Mutating a minibinder against a bacterial HTH tetR-type domain-containing protein

Target sequence: MARSKEFDENEVLLKAMRLFWEQGYEKTSLQDLVEHMGVHRRSLYDTFGDKHTLYLKTMEKYARITNAAIKTEVQRGRTALESIRLIFDYLIETNGDQPIGCFFVNSATELAYRDPEVSKLTSELFGNEEQLLTELIQQGQQAGDISPGLDPRLLASSLHATMLGIRVMRRTSTDKQKLHQIAEVSMEMLKPS

Starting binder: ESVRERLRRFLRESDDPDLRELLELLEEFEENEDDEEAAEELMERIRAIARRYLERARADGEDEERVEAFEFLLFEFATNYREAVEARRRRQ

Folding the sequences together gives this model.
């Protein structure tokens, strides 16, 4: 029967992700999910498992999307500095003007302290981001585009902390110009003297 | 770069015939966005072509990360449009 599958699993997973992103894990009820996803409660369980398993699946999908988007932005940069700026731009501009912040930063602050699976996923994403920044800075130092004076891992850690702060500020501020200014100031330490 | 600008860039960078047609529909949608009836019809055509592309791309074993990136961009684009329409209707 053509209707044996009532919904597109990828589409409804994205609807669940958006709801969790906007409301958080604990505040989102099973009834909220059923209504927002447009599926029967039994279909939700049969396809995705319980609320927690569904939440982890939304996190995993977000991580894949974010990793791919960041890689794409890096490839657009002609220099390491430009690539790092493009990562900042992506983090500031993603999801339009809605003040919902970053899904993974929101997840980490709500759940990571008491949920080992959430902690693992968030630690993996943030660690991958920091490692990518380290590699970009090393490349820029070798090319002469980034100051050679400091340990690239320490520089990457500093920039990554700023990126996390920006992701939090996106939940409390609509002033994207300020966020871009913060990124610019943070990148000054990379420039050759 | 907004969601819409990122979607447009993704579409322009592809030689796929469905994605090229989708780019043309996106441009037509932008020209007619203020006409709710025309915009709704164009959105349905965009969704139909996108679904066709996604099914073929997955069946052909294309890079899942790239496929998921497009799927997310389209989802966000459609979500932003729906929210804008609902907000306008509540004010009326």
């Amino acid at each position: 029967m053509a209707r044996s599958k009532e919904f597109d699993e990828n589409e409804v997973l994205l609807k669940a992700m958006r709801l969790f992103w906007e409301q958080g894990y604990e505040k989102t009820s099973l009834q909220d999910l059923v209504e927002h996803m447009g599926v029967h409660r039994r279909s939700l369980y049969d396809t995705f498992g319980d609320k927690h398993t569904l939440y982890l699946k939304t996190m995993e999908k977000y991580a894949r999307i974010t990793n791919a988007a960041i890689k794409t932005e890096v490839q657009r940069g002609r220099t390491a500095l430009e690539s790092i700026r493009l990562i900042f731009d992506y983090l500031i501009e993603t999801n339009g003007d809605q003040p919902i912040g970053c899904f993974f930063v929101n997840s980490a602050t709500e759940l990571a302290y008491r949920d080992p699976e959430v902690s693992k996923l968030t630690s993996e994403l943030f660690g991958n981001e920091e490692q990518l920044l380290t590699e970009l800075i090393q490349q820029g130092q070798q090319a002469g585009d980034i100051s050679p004076g400091l340990d690239p891992r320490l520089l990457a850690s500093s920039l990554h902390a700023t990126m996390l702060g920006i992701r939090v500020m996106r939940r409390t501020s609509t002033d994207k110009q300020k966020l871009h200014q913060i990124a610019e100031v943070s990148m000054e330490m990379l420039k050759p003297s | 770069e907004s969601v819409r600008e990122r979607l447009r860039r993704f579409l322009r960078e592809s030689d796929d015939p469905d994605l090229r047609e989708l780019l043309e529909l996106l441009e037509e949608f932008e020209e007619n966005e203020d006409d709710e009836e025309a915009a709704e019809e164009l959105m349905e055509r965009i969704r139909a072509i996108a679904r066709r592309y996604l099914e073929r791309a997955r069946a052909d074993g294309e890079d899942e990360e790239r496929v998921e990136a497009f799927e997310f961009l389209l989802f966000e684009f459609a979500t932003n449009y729906r929210e804008a329409v609902e907000a306008r209707r509540r004010r009326q």

All structures and binding effects described here are computed predictions, and none has been measured.

The first mutant of the binder is Glu1Arg + Glu71Val. Glu1, at the N-terminus, forms a salt bridge with target Arg76, while Glu71, in helix 4, pairs with target Lys61 and packs against Asn10 and Leu14. The mutant ranks far worse than the starting design, which remains the current lead. Arg1 only grazes target Gly96 and Asp97, and Val71 hardly reaches Asn10 and Leu14. Losing both salt bridges may explain the drop.

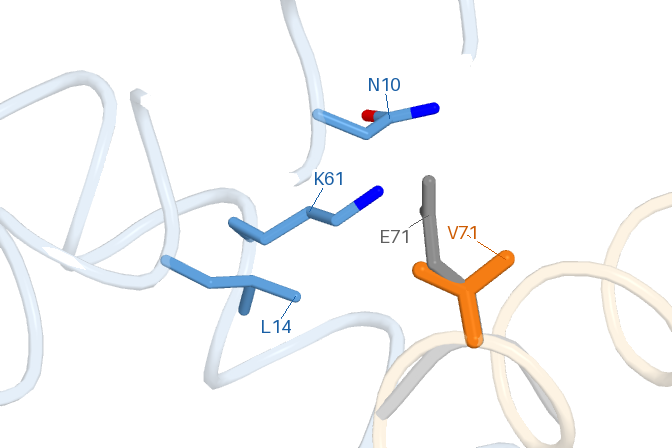
Glu71Val near target Asn10, Leu14 and Lys61, with the old side chain gray, the new one orange and target residues blue. Here and below, any dashes link polar atoms that lie close in one sampled model; only those that persist from model to model count as bonds in the text.

In Arg9His + Glu76Asp, the old Arg9 in helix 1 pairs with target Glu73 and lies against Arg76. Binder Glu76, in helix 4, pairs with target Arg18 and hydrogen-bonds to Asn95. The change is predicted to be harmful and is dropped. Asp76 keeps only the salt bridge, and His9 makes no lasting contact, probably because histidine is shorter and mostly uncharged.

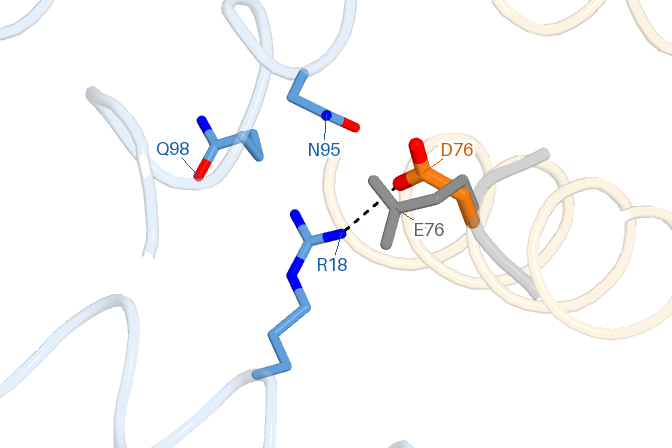
Glu76Asp near target Arg18, Asn95 and Gln98.

Val3Arg + Arg9Tyr + Glu71Gln + Phe72Leu alters two salt-bridging residues along with Val3, which brushes target Asn95 and Gly96 from helix 1, and Phe72, which rests on target Leu14, Trp21 and Ile65 from helix 4. It underperforms the current lead badly in silico. No reliable binding pose emerges, so the loss of two charges cannot be separated from the other changes.

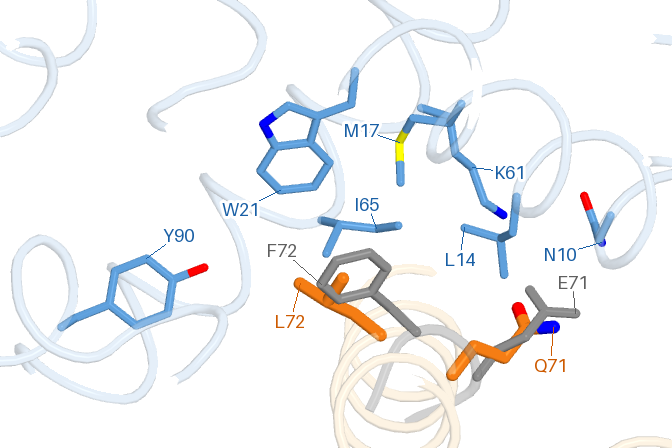
Phe72Leu and Glu71Gln near target Leu14, Trp21, Lys61 and Ile65.

Arg9Trp + Arg58Ser + Glu68Gln + Glu71Tyr again changes positions 9 and 71. It also replaces Arg58 in helix 3, which lies against target Asn10, and Glu68 in helix 4, which pairs with target Lys61 and Arg64. This mutant ranks far worse, and its placement is uncertain. Removing both acids that face target Lys61 is one plausible cause.

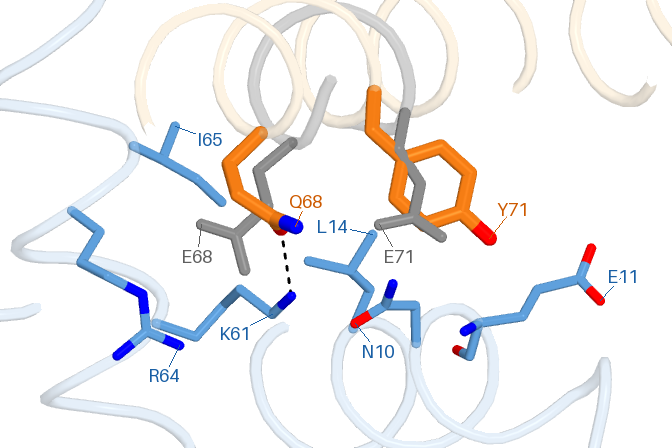
Glu71Tyr and Glu68Gln near target Asn10, Leu14, Lys61 and Arg64.

Glu1Tyr + Glu76Ser replaces the acids paired with target Arg76 and Arg18, respectively. It is predicted to be harmless, ranking about level with the current lead, which stays. Tyr1 makes a backbone hydrogen bond with target Glu93, Ser76 skims Arg18 and Gln98, and binder Thr79 now packs on Arg18. Both salt bridges appear dispensable, which points toward positions 71 and 9 as the sources of the first two losses.

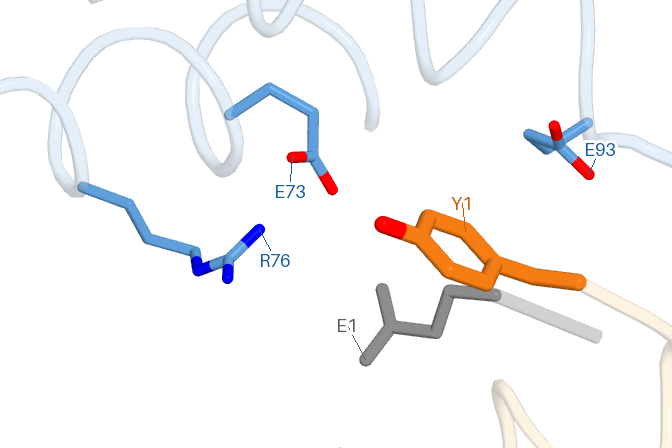
Glu1Tyr near target Glu73, Arg76 and Glu93.

Arg9Gln + Phe75Met changes the partner of target Glu73 and a helix 4 ring lying across target Leu14, Lys15 and Arg18. The pair is predicted to be very harmful, and the model cannot dock it with confidence. Glutamine cannot form the salt bridge, though the methionine may also contribute.

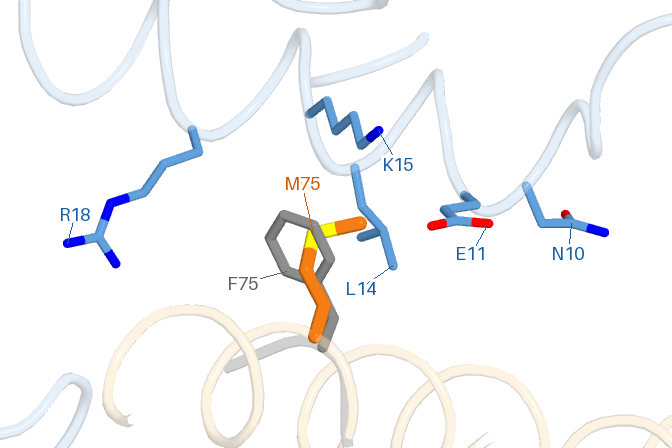
Phe75Met overlaid on the current lead's pose, near target Leu14, Lys15 and Arg18.

Arg58Leu + Glu65Val replaces the arginine against target Asn10 and a helix 4 acid paired with target Lys71. The result ranks far worse, with no dependable pose. Hydrophobic side chains may be poorly suited to these polar neighbors.

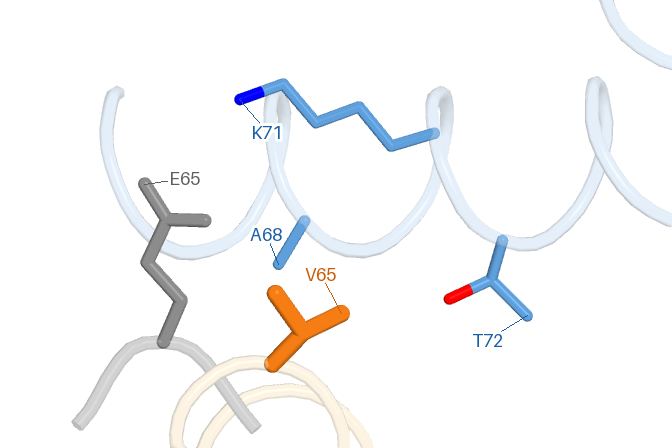
Glu65Val near target Ala68, Lys71 and Thr72.

Arg51Glu + Arg58Met lies wholly in helix 3, where Arg51 pairs with target Asp8 and Arg58 meets Asn10. In silico it underperforms by a wide margin and finds no convincing placement. An acid facing target Asp8 would be expected to repel it, although Arg58 is lost as well.

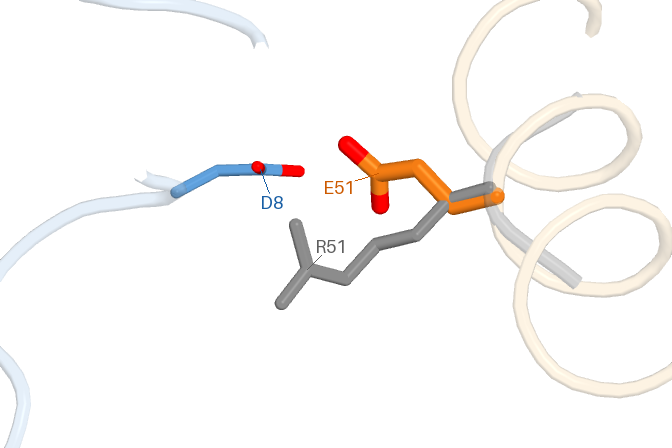
Arg51Glu overlaid on the current lead's pose, near target Asp8.

Arg9Gln + Phe72Ile revisits the salt bridge to target Glu73 and the ring on target Leu14, Trp21 and Ile65. It ranks far worse, and its binding mode is unresolved. Either the lost charge or the smaller hydrophobic surface could be responsible.

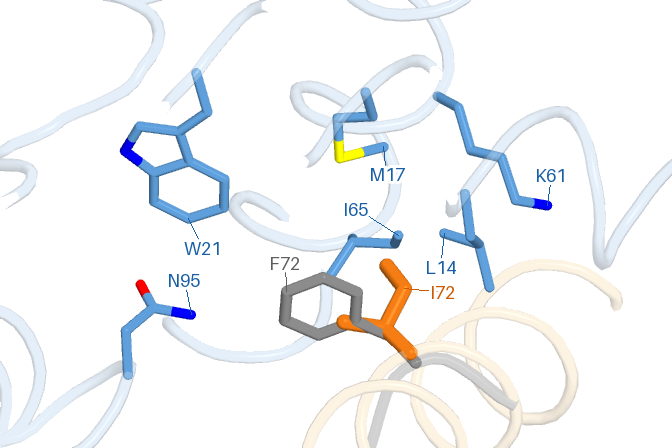
Phe72Ile overlaid on the current lead's pose, near target Leu14, Trp21 and Ile65.

Glu65Gly + Glu68Arg changes the acids facing target Lys71, Lys61 and Arg64. It is predicted to be strongly harmful and yields no trustworthy pose, so the starting design still leads. Arg68 would bring positive charge to a positive patch, and glycine may loosen the helix.

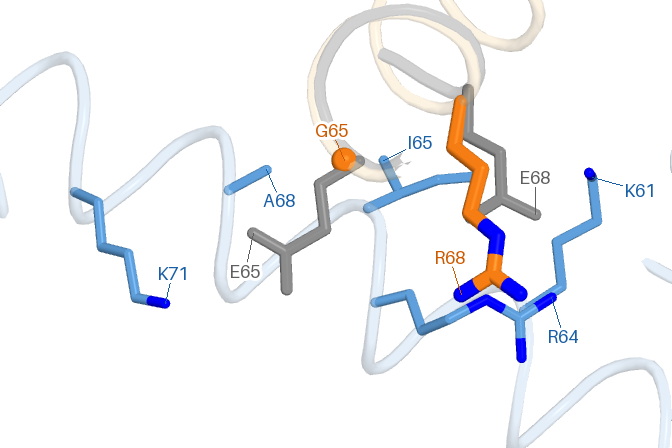
Glu68Arg and Glu65Gly overlaid on the current lead's pose, near target Lys61, Arg64 and Lys71.

Ala69Tyr + Thr79Val changes two helix 4 residues that make no consistent contact with the target. The mutant outperforms the starting design in silico and becomes the current lead. Tyr69 covers target Ala68 and Ala69, and Val79 packs on Arg18. The binder also shifts, so that its Glu1 and Val3 make backbone hydrogen bonds to target Glu93 and Asp97, while its Glu76 lets go of Asn95. The gain probably comes from added packing, although neither mutation is tested alone.

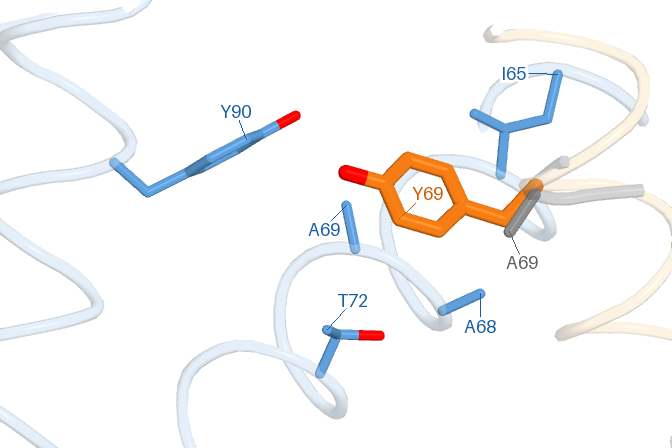
Ala69Tyr near target Ile65, Ala68, Ala69 and Thr72.

Next comes Glu1Met + Val3Ile + Glu65Asp + Glu76Met. In the current lead, Glu1 bonds to the backbone of target Glu93 but sits near the like-charged Glu73, and Val3 rests on target Asp97 and Gln98. Glu65 engages target Asn67 and Lys71, and Glu76 pairs with target Arg18. The set is predicted to be helpful, and all four mutations are carried forward. Met1 and Ile3 preserve the backbone bonds. Asp65 keeps its bond to target Asn67 and trades the Lys71 salt bridge for packing on Arg64 and Ala68, while Met76 lies against target Arg18 and Gln98. Less repulsion and more packing may both contribute.

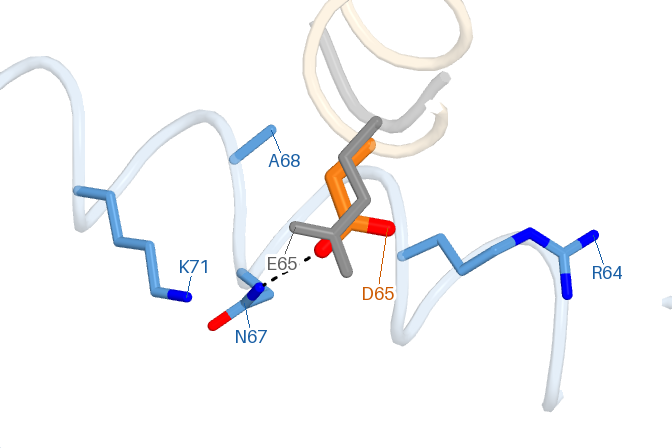
Glu65Asp near target Arg64, Asn67, Ala68 and Lys71.

Phe72Tyr + Phe75Val alters two rings in helix 4. Phe72 now sits on target Met17, Trp21 and Ile65, and Phe75 on target Glu11, Leu14 and Lys15. This mutant ranks better and takes over as the current lead. Tyr72 packs on target Leu14 and Ile65 and hydrogen-bonds to Gln98, while Val75 still touches Glu11 and Leu14. Binder Met76 also reaches Leu14, and Asp65 regains the salt bridge to target Lys71. Tyrosine likely suits the site by keeping the ring and adding a polar tip, and position 75 evidently can do without a ring.

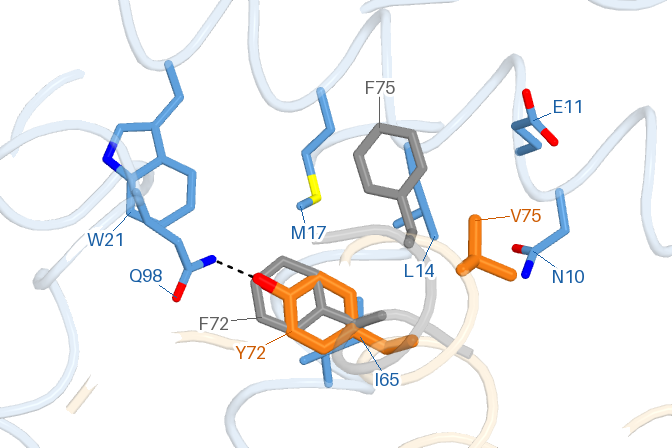
Phe72Tyr and Phe75Val near target Glu11, Leu14, Ile65 and Gln98.

Glu68Phe + Glu83Phe replaces two helix 4 acids, the first paired with target Lys61 and Arg64 and the second with target Arg18. It underperforms in silico and is set aside. Phe68 packs on target Arg64, Ile65 and Ala68, and Phe83 on target Lys15 and His36. The new packing apparently does not make up for the lost salt bridges.

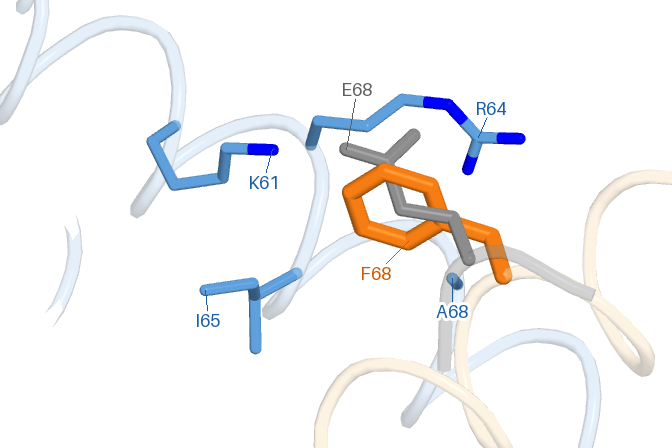
Glu68Phe near target Lys61, Arg64, Ile65 and Ala68.

Glu55Arg + Tyr72Ile changes a helix 3 residue with no stable target contact and the tyrosine that touches target Leu14, Ile65 and Gln98. The mutant ranks far worse than the current lead. Arg55 finds no partner, Ile72 retains only target Ile65, and binder Met76 loses Leu14 and Arg18. Removal of the ring is the likelier cause, consistent with the earlier leucine and isoleucine mutants at this position.

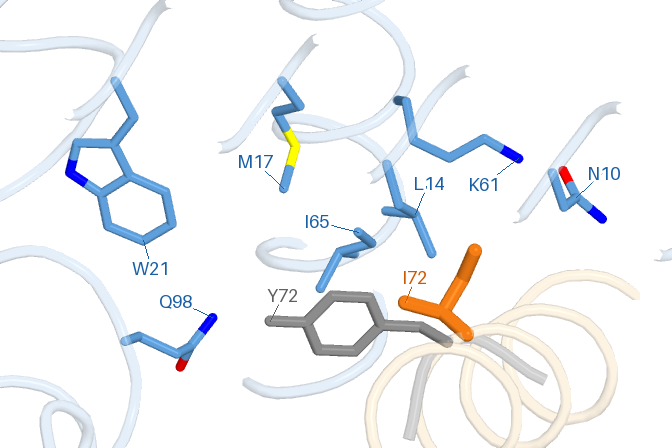
Tyr72Ile near target Leu14, Ile65 and Gln98.

The best design carries Glu1Met + Val3Ile + Glu65Asp + Ala69Tyr + Phe72Tyr + Phe75Val + Glu76Met + Thr79Val. It ranks far better than the start, and its interface is predicted with confidence.

Final binder: MSIRERLRRFLRESDDPDLRELLELLEEFEENEDDEEAAEELMERIRAIARRYLERARADGEDEDRVEYFEYLLVMFAVNYREAVEARRRRQ

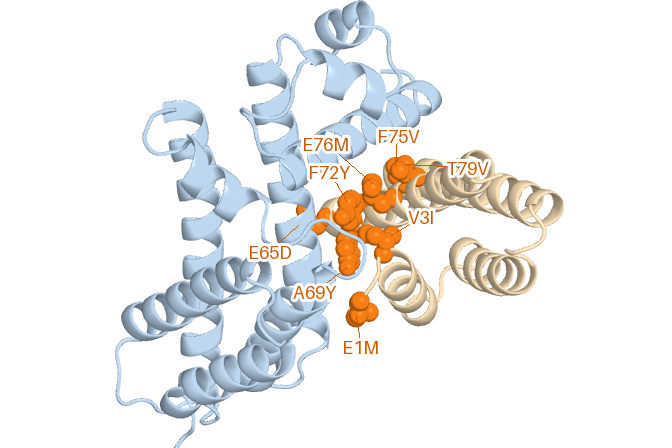
The final complex, with the target pale blue, the binder pale orange and side chains that differ from the start as orange spheres.

For this target, the predictions favor a helix 4 that combines hydrophobic packing with well-placed acids, although every position was changed alongside others. The packing comes from an aromatic residue at binder position 72, against target Leu14 and Ile65, a tyrosine at 69 over target Ala68 and Ala69, and aliphatic side chains at 75, 76 and 79 along the target helix from Glu11 to Arg18. Acids are favored at 65, 68 and 83, facing target Lys71, the Lys61 and Arg64 pair, and Arg18, respectively. At the binder's other end, Arg9 pairs with target Glu73, and Met1 and Ile3 make backbone bonds to the target's Glu93 and Asp97.

The predictions argue against replacing binder Arg9 or Glu68, removing the acid at 65, or putting an aliphatic residue at 72. Binder Arg51, Arg58 and Glu71 also seem best kept, since every mutant that changes them ranks far worse, though the final contacts do not explain why.